# Fitting an antibody to a helix of SMU_72

A threonine sits midway along a helix of the UPF0237 protein SMU_72 from Streptococcus mutans, ringed by hydrophobic and aromatic side chains of our starting antibody Fv. All structures and binding effects described here are computed, not measured.

Target: MKAIITVVGKDRTGIVAGVSTKIAELGLNIDDITQTVLDEYFTMMAVVSSQESQDFAQLRKEFEAFGETLNVKINIQSSAIFDAMHNL

Starting antibody: VH: QVQLVQSGAEVKKPGASVKVSCKASGYTSTAYQINWVRQATGQGLEWMGWIILAMRFAGYAQKFQGRVTMTRNTSISTAYMELSSLRSEDTAVYYCARPRTLYDFAAFAYWGQGTTVTVSS VL: QSVLTQPPSVSAAPGQKVTISCSGSSSNIGRNDVSWYQQLPGTAPKLLIYDNNKRPSGIPDRFSGSKSGTSATLGITGLQTGDEADYYCGTLGGRGGDDTVFGGGTKLTVL

The two are predicted to dock like this:
């Protein structure tokens, strides 16, 4: 499984540490990450992967709930169709 | 019992590198950060960065960006901190530390015994 | 900017009480919980207080913590000669940071 996580919100302490820990707690790996802080705004994208199938609806719920604790919006988008095309 | 056991003391010359290990035991989750903190003689504590054992991703203090590399071997529950281009001011005791809980990032409940690194010509 | 300020030293006699201050800013103490550490000579730091005012198991209740605004305070009552140590406050800090920041440390001497 491969997915893209996006994080958007007002900058605060602990966003990268918190999101990275949640990714690890859910059994995912960070393959690539980029972030930008401009003035008081924060944005981050992470490419995450797992060797196991994942319940994507459940992952979306987990990250949405976690984002609320950090006052940021966290979205996760599957790249499963792209990965399937790549392996053909 | 959570334990962090570090590698032994090191003596290095300026310009060399040092790699300190920290073996974690007494808990099963690999999602905890292992933080690295150093303390020069007669000085305060200085945070260097963290790594999560479950993954190769690390966060570094800006001061050490470009000189520090944090790695791990998850199968033996061991974190590593490598500091390159050593200078005499890098002489310090280096500690690894783990947060009390997964998300309590600045409440370090568990500390290694420390590794003395001496940089002298 | 994220520097936490502690008095360099404090002293008192056995049985007395002391307080150790930790001053920060809105970007660290003002928005994050404070921890306190005791470092006995020649040893690793030990977590003394977390979440501003909570004690880990094994820490006696004569150690206390509080936080108000951008400042935190460690209180120690019934001082013992074994309390002679360096004391550090710590919290999350730094702009955009997941950095831990520490105070400069306070040397407690028990006379």
């Amino acid at each position: 499984m491969k997915a893209i996580i996006t994080v958007v919100g007002k900058d605060r302490t602990g966003i990268v540490a918190g999101v990275s820990t949640k990714i690890a707690e859910l059994g995912l790996n960070i393959d690539d990450i980029t972030q930008t802080v401009l003035d008081e705004y924060f944005t981050m994208m992470a490419v995450v992967s797992s060797q196991e199938s994942q319940d994507f609806a459940q992952l979306r719920k987990e990250f949405e709930a976690f984002g609320e604790t950090l006052n940021v919006k966290i979205n996760i988008q599957s790249s499963a169709i792209f990965d399937a095309m790549h392996n053909l | 019992q959570v334990q962090l056991v570090q590698s032994g003391a090191e003596v290095k010359k300026p310009g060399a590198s040092v790699k300190v290990s920290c073996k974690a035991s007494g808990y099963t989750s690999t999602a905890y950060q292992i933080n690295w903190v150093r303390q020069a003689t007669g000085q305060g504590l200085e945070w260097m960065g963290w790594i999560i054992l479950a993954m190769r991703f690390a966060g570094y203090a800006q001061k050490f960006q470009g000189r520090v590399t944090m790695t791990r071997n998850t199968s033996i529950s061991t974190a590593y901190m490598e500091l390159s281009s050593l200078r005499s001011e890098d002489t310090a005791v280096y500690y690894c530390a783990r947060p009390r809980t997964l998300y309590d990032f600045a409440a370090f409940a568990y500390w290694g015994q420390g590794t003395t690194v001496t940089v002298s010509s | 900017q994220s520097v936490l300020t502690q008095p360099p030293s404090v002293s008192a006699a056995p049985g007395q009480k002391v307080t150790i201050s930790c001053s920060g800013s809105s970007s660290n103490i003002g928005r994050n919980d404070v921890s306190w550490y005791q470092q006995l000579p020649g040893t690793a730091p030990k977590l003394l207080i977390y979440d501003n005012n909570k004690r880990p198991s094994g820490i006696p209740d004569r150690f206390s913590g509080s936080k108000s605004g951008t400042s935190a305070t460690l209180g120690i009552t019934g001082l013992q000669t074994g309390d002679e140590a360096d004391y550090y406050c710590g919290t999350l800090g730094g702009r955009g940071g997941d950095d831990t920041v520490f105070g400069g440390g306070t040397k407690l001497t028990v006379l």

That threonine is target Thr21. Antibody residues are marked heavy or light and numbered sequentially along each chain. Each candidate is made from, and compared with, the best design so far, called the template.

## The helix face and its borders

What is your verdict on heavy A54N and M55W with light R95H and G97S: a help, a hindrance, or neither?

Prediction: A large hindrance, so the template stays. Heavy Met55 lies against target Ile23, Ala24 and Ile30. Tryptophan keeps Ile30, bonding to its backbone, and reaches Ile33 but leaves the helix. Light His95 loses arginine's hydrogen bond to target Asp39, while light Ser97 adds bonds to target Asp11 and Arg12. Extra hydrogen bonds need not mean a better fit.

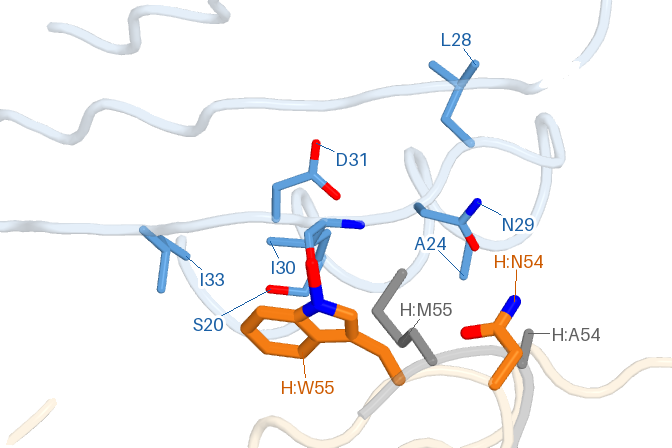
Heavy M55W and A54N near target Ala24, Asn29 and Ile30, with old side chains gray, new ones orange and target residues blue. In every panel, a dashed line is a polar contact in that particular model; the discussion ignores those that don't recur across predictions.

Should you worry that heavy Q33T with light G93H might harm binding?

Prediction: Yes, binding worsens, and both are dropped. Heavy Gln33 grazes target Ala17 and Thr21, whereas the shorter threonine reaches only Thr21. Light His93, like glycine, merely brushes target Thr13. Heavy Phe57 and Phe105 lose target Val16 and Thr21 respectively, which may explain the decline.

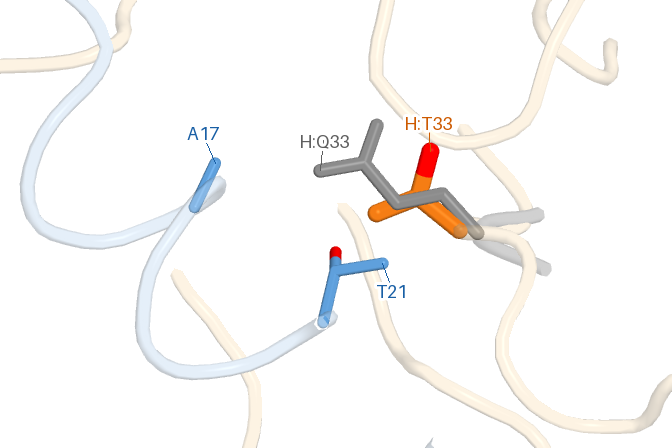
Heavy Q33T beside target Ala17 and Thr21.

Does heavy Q33H with light N32D strengthen the antibody's hold?

Prediction: Yes, it does, and this becomes the template. Heavy His33 turns glancing contact into packing against target Ala17 and a hydrogen bond to Thr21, as a compact polar ring can. Light Asp32 rests against target Thr13, where asparagine made a hydrogen bond. Neither change can be credited alone.

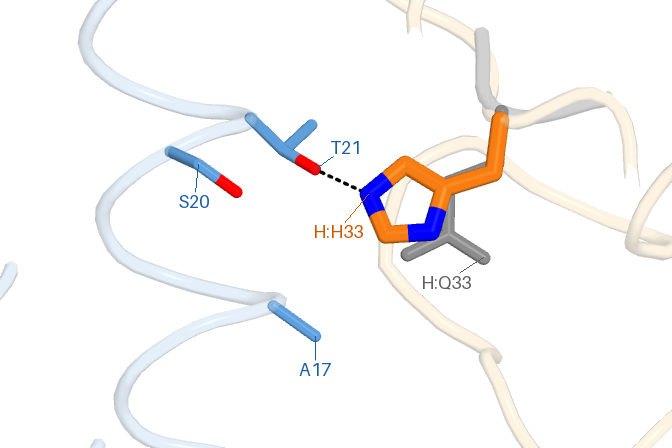
Heavy Q33H beside target Ala17, Ser20 and Thr21.

If heavy A54G and light D32N were the only differences from the template, would binding remain the same?

Prediction: Yes, roughly, and the template is retained. Heavy Gly54 gives up a faint touch on target Ala24, and light Asn32 trades packing against target Thr13 for a hydrogen bond. That threonine seems to accept either an amide or an acid.

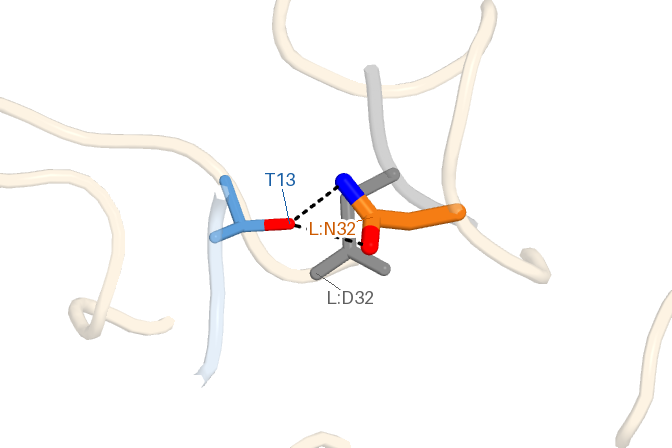
Light D32N beside target Thr13.

Does the antibody bind better with heavy H33F and P99I plus light L92D and G96A?

Prediction: No, far worse, and all are discarded. In the template, heavy His33 bonds to target Thr21 and light Leu92 leans on target Thr13, while light Gly96 skims that loop and heavy Pro99 makes no lasting contact. Phenylalanine cannot make histidine's bond, and aspartate puts charge in place of a hydrocarbon. The candidate cannot be placed reliably on the target, however, so its contacts offer no explanation.

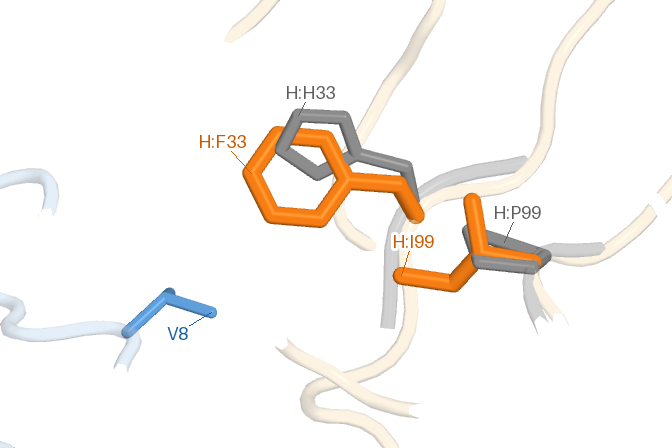
Heavy H33F and P99I with target Val8, the old antibody overlaid on the new pose.

## The helix end and the neighbouring strand

A colleague thinks heavy M55L and F105Q with light R95H and G96H will weaken binding. Do you agree?

Prediction: Yes, it weakens greatly, so nothing is kept. Heavy Phe105 covers target Ala17, Gly18 and Thr21, but glutamine retains only Ala17. A broad ring probably suits this flat patch better. Heavy Leu55 keeps target Ala24 and Ile30 but loses Ser20, Ile23 and Asn29. Light His96 finds target Val37 and Phe42, while light position 95 stays unengaged.

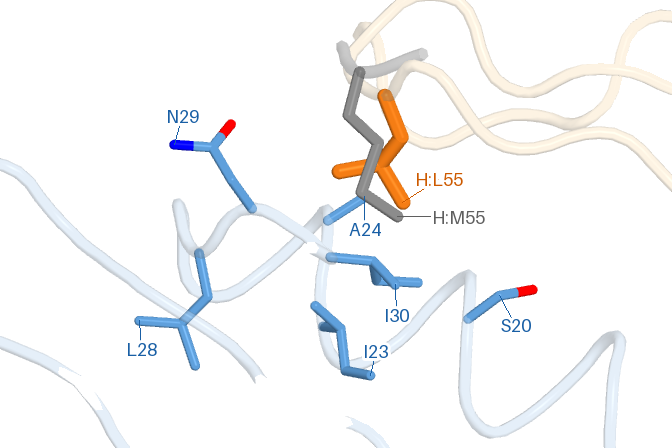
Heavy M55L among target Ser20, Ile23, Ala24, Asn29 and Ile30.

How would you judge heavy M55Q and T101G: a help, a hindrance, or neither?

Prediction: A slight help, and both enter the template. Heavy Gln55 gives up methionine's contact with target Ser20 and Ile23, keeps Ala24, Asn29 and Ile30, and bonds to the backbone of Leu28 and Ile30. Its amide plausibly satisfies exposed backbone groups. Heavy position 101 has no stable contact either way, though glycine could act through loop shape.

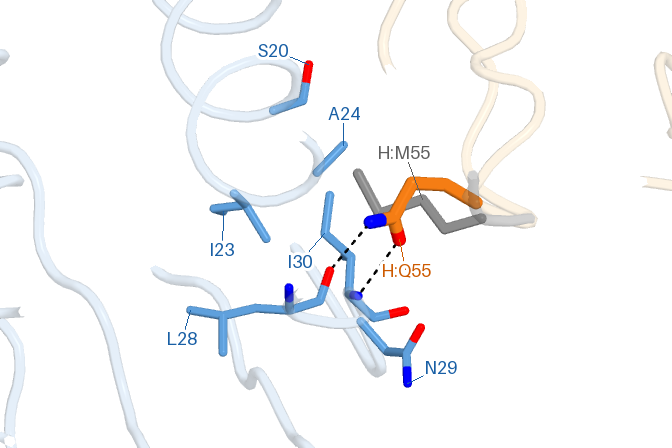
Heavy M55Q beside target Ala24, Leu28, Asn29 and Ile30.

## The start of the helix

Is there reason to fear that light I29S and D98T might spoil binding?

Prediction: Yes, binding worsens, and the template stands. Light Asp98 bonds to the backbone of target Val16 and Ala17, whereas threonine only rests against Ala17. A helix's first turn exposes backbone NH groups, so a carboxylate probably serves as a cap here. Light position 29 has no lasting target contact in either form.

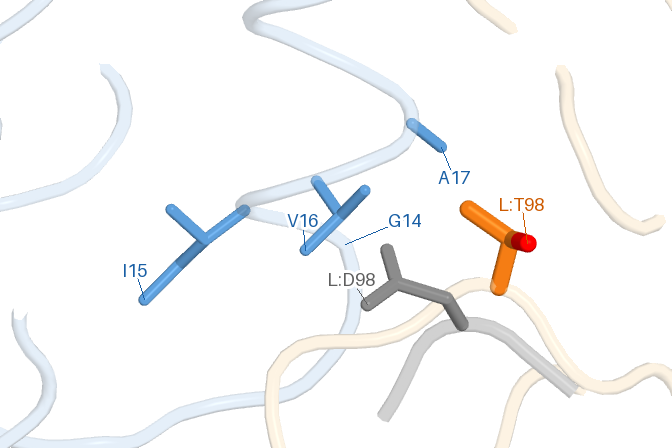
Light D98T beside target Gly14, Ile15, Val16 and Ala17.

Does heavy A31Y with light R95K, G97H and D98I tighten the grip?

Prediction: No, binding gets much weaker, and the candidate is set aside. In the template, heavy Ala31 meets target Ala24 and Glu25, light Arg95 touches target Val37, and light Gly97 shares a backbone hydrogen bond with target Gly14. Isoleucine cannot replace the light Asp98 cap, and the new rings may crowd the site, but no dependable pose emerges to confirm this.

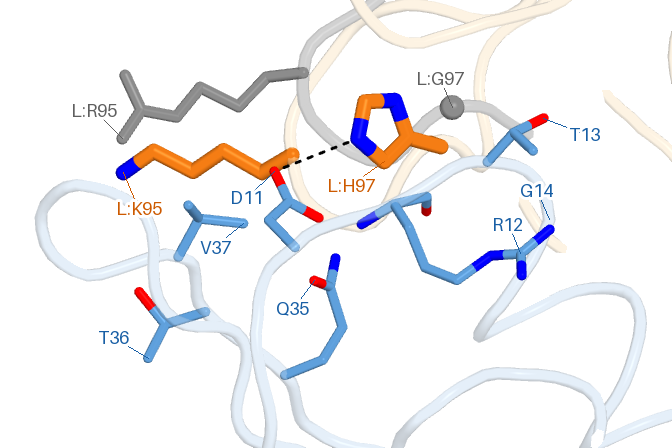
Light G97H and R95K with target Asp11, Gly14 and Val37.

## The supporting loops and the helix face

If only heavy P99A and A106I were changed, would binding stay the same?

Prediction: No, it would decrease, so the pair is not adopted. Neither position holds the target before or after. Light Arg95 gains a salt bridge to target Asp11, but heavy Tyr103 loses target Gly18 while gaining contacts farther along the helix. Replacing a rigid proline or adding bulk may shift the loop.

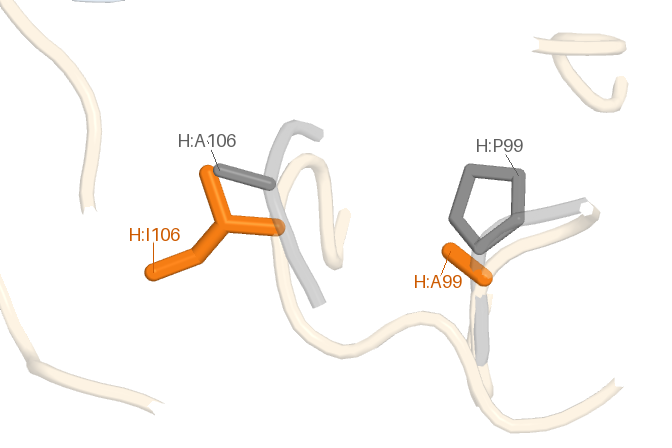
Heavy P99A and A106I, with no target residue close enough to draw.

Is binding better with heavy Y32M and light T100I?

Prediction: No, slightly worse, and the template stays. Neither the old nor the new residues make steady target contact. Any effect is presumably indirect: heavy Trp50 loses target Ala17, and light Arg31 and Arg95 lose target Arg12 and Val37 respectively.

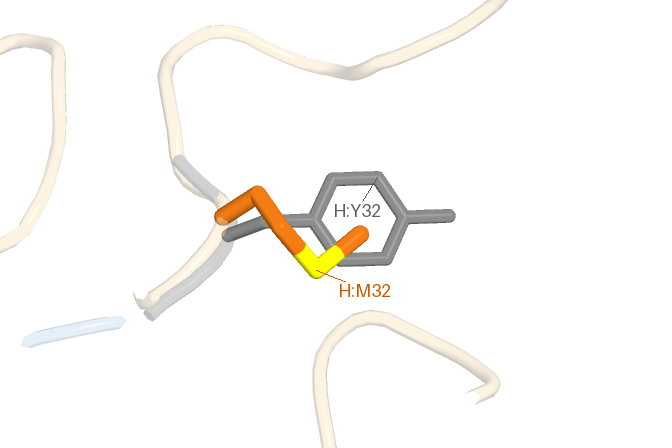
Heavy Y32M, with no target residue within drawing range.

Your colleague expects light D99E with T100I to bind more poorly than the template. Is that so?

Prediction: Yes, binding is poorer, and the template is unchanged. Both positions remain without stable target contact, yet heavy Trp50 loses target Ala17 and heavy Phe57 loses target Ser20 and Ile30. Looser aromatic packing may be the cost.

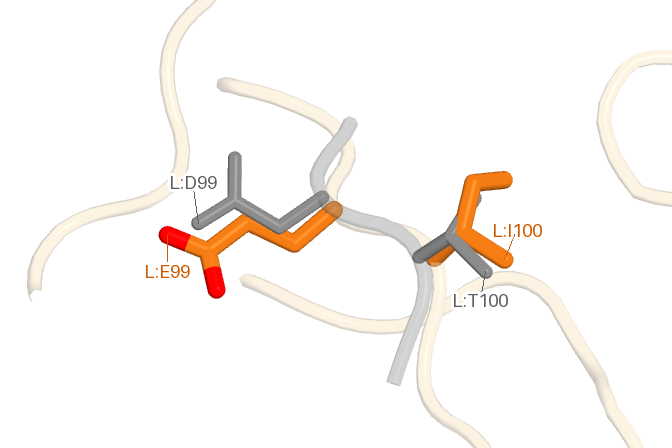
Light D99E and T100I, with no target residue near enough to show.

What do you make of heavy H33L, Q55L and P99G with light T100I: a help, a hindrance, or neither?

Prediction: Neither, really, so the template remains. Heavy Leu33 loses the hydrogen bond to target Thr21. Heavy Leu55 loses the backbone bonds but still touches target Ala24 and Ile30. Heavy Gly99 and light Ile100 stay unengaged, while heavy Trp50 gains target Val16. The lost bonds appear dispensable, or compensated, in this combination.

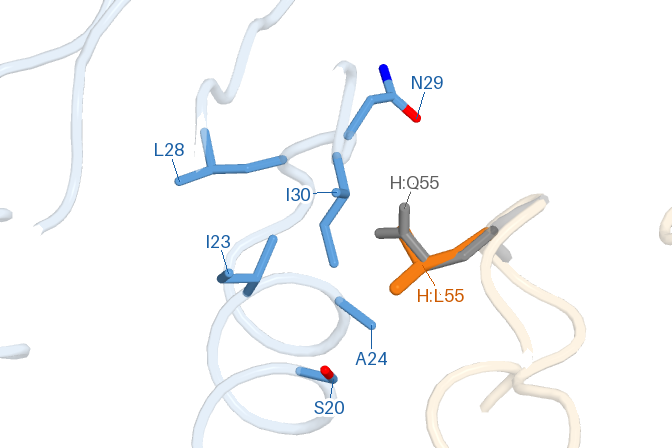
Heavy Q55L beside target Ala24, Leu28 and Ile30.

Should you be concerned that heavy Y32M, A54G and A106I with light D99E might wreck binding?

Prediction: No, binding improves, and this becomes the template. None of the new residues holds the target, and of the old ones only heavy Ala54 grazed it. Heavy Tyr103 gains packing against target Glu25, while heavy Gln55 loses target Asn29 and heavy Leu102 loses target Thr21. These contacts hardly explain the gain. Each change appeared earlier in a neutral or poorer candidate, so context seems to matter.

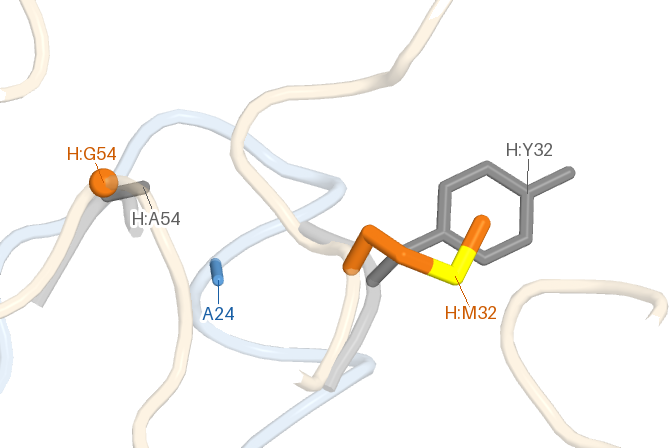
Heavy A54G and Y32M with target Ala24.

Do heavy M32Y, H33L and I106K with light D32N strengthen binding?

Prediction: No, it stays roughly where it was, and the template is kept. Heavy Leu33 again loses the bond to target Thr21, while light Asn32 keeps the bond to target Thr13 without the packing. Heavy positions 32 and 106 still lack steady contact. New packing, including heavy Leu102 against target Thr21, may offset the losses.

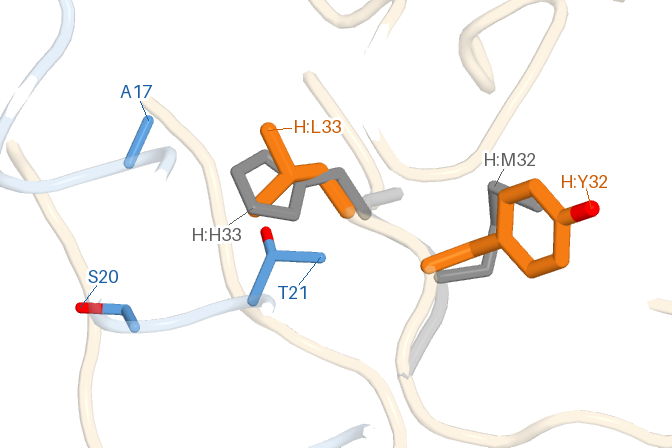
Heavy H33L and M32Y with target Ala17, Ser20 and Thr21.

## The whole interface

The best design carries heavy Y32M, Q33H, A54G, M55Q, T101G and A106I with light N32D and D99E. Its interface is modelled with confidence, and it is predicted to bind far better than the start.

Final antibody: VH: QVQLVQSGAEVKKPGASVKVSCKASGYTSTAMHINWVRQATGQGLEWMGWIILGQRFAGYAQKFQGRVTMTRNTSISTAYMELSSLRSEDTAVYYCARPRGLYDFIAFAYWGQGTTVTVSS VL: QSVLTQPPSVSAAPGQKVTISCSGSSSNIGRDDVSWYQQLPGTAPKLLIYDNNKRPSGIPDRFSGSKSGTSATLGITGLQTGDEADYYCGTLGGRGGDETVFGGGTKLTVL

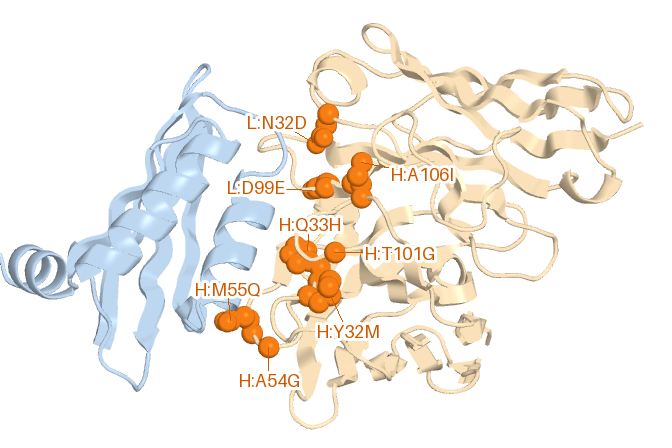
The final complex, with the target pale blue, the antibody pale orange and side chains that differ from the start as orange spheres.

The predictions favor aromatic cover for the target helix: heavy Phe105 over target Ala17, Gly18 and Thr21, heavy Tyr103 reaching target Lys22, Glu25 and Phe66, heavy Trp50 on target Ala17, and heavy Phe57 bridging helix and strand. Of these, only Phe105 is varied, so the others' importance is inferred from contacts. At the helix start, they favor light Gly97 against target Gly14 and light Asp98 capping target Val16 and Ala17.

Polar partners suit the remaining sites: heavy His33 for target Thr21, heavy Gln55 for the backbone of target Leu28 and Ile30, and aspartate or asparagine at light 32 for target Thr13. Leucine is tolerated at both heavy positions in some combinations.

The predictions disfavor candidates that enlarge light Gly96 or Gly97, replace light Asp98, remove the heavy Phe105 ring or put tryptophan at heavy 55, although none of these is tested alone. Changes behind the contact surface are best judged in combination.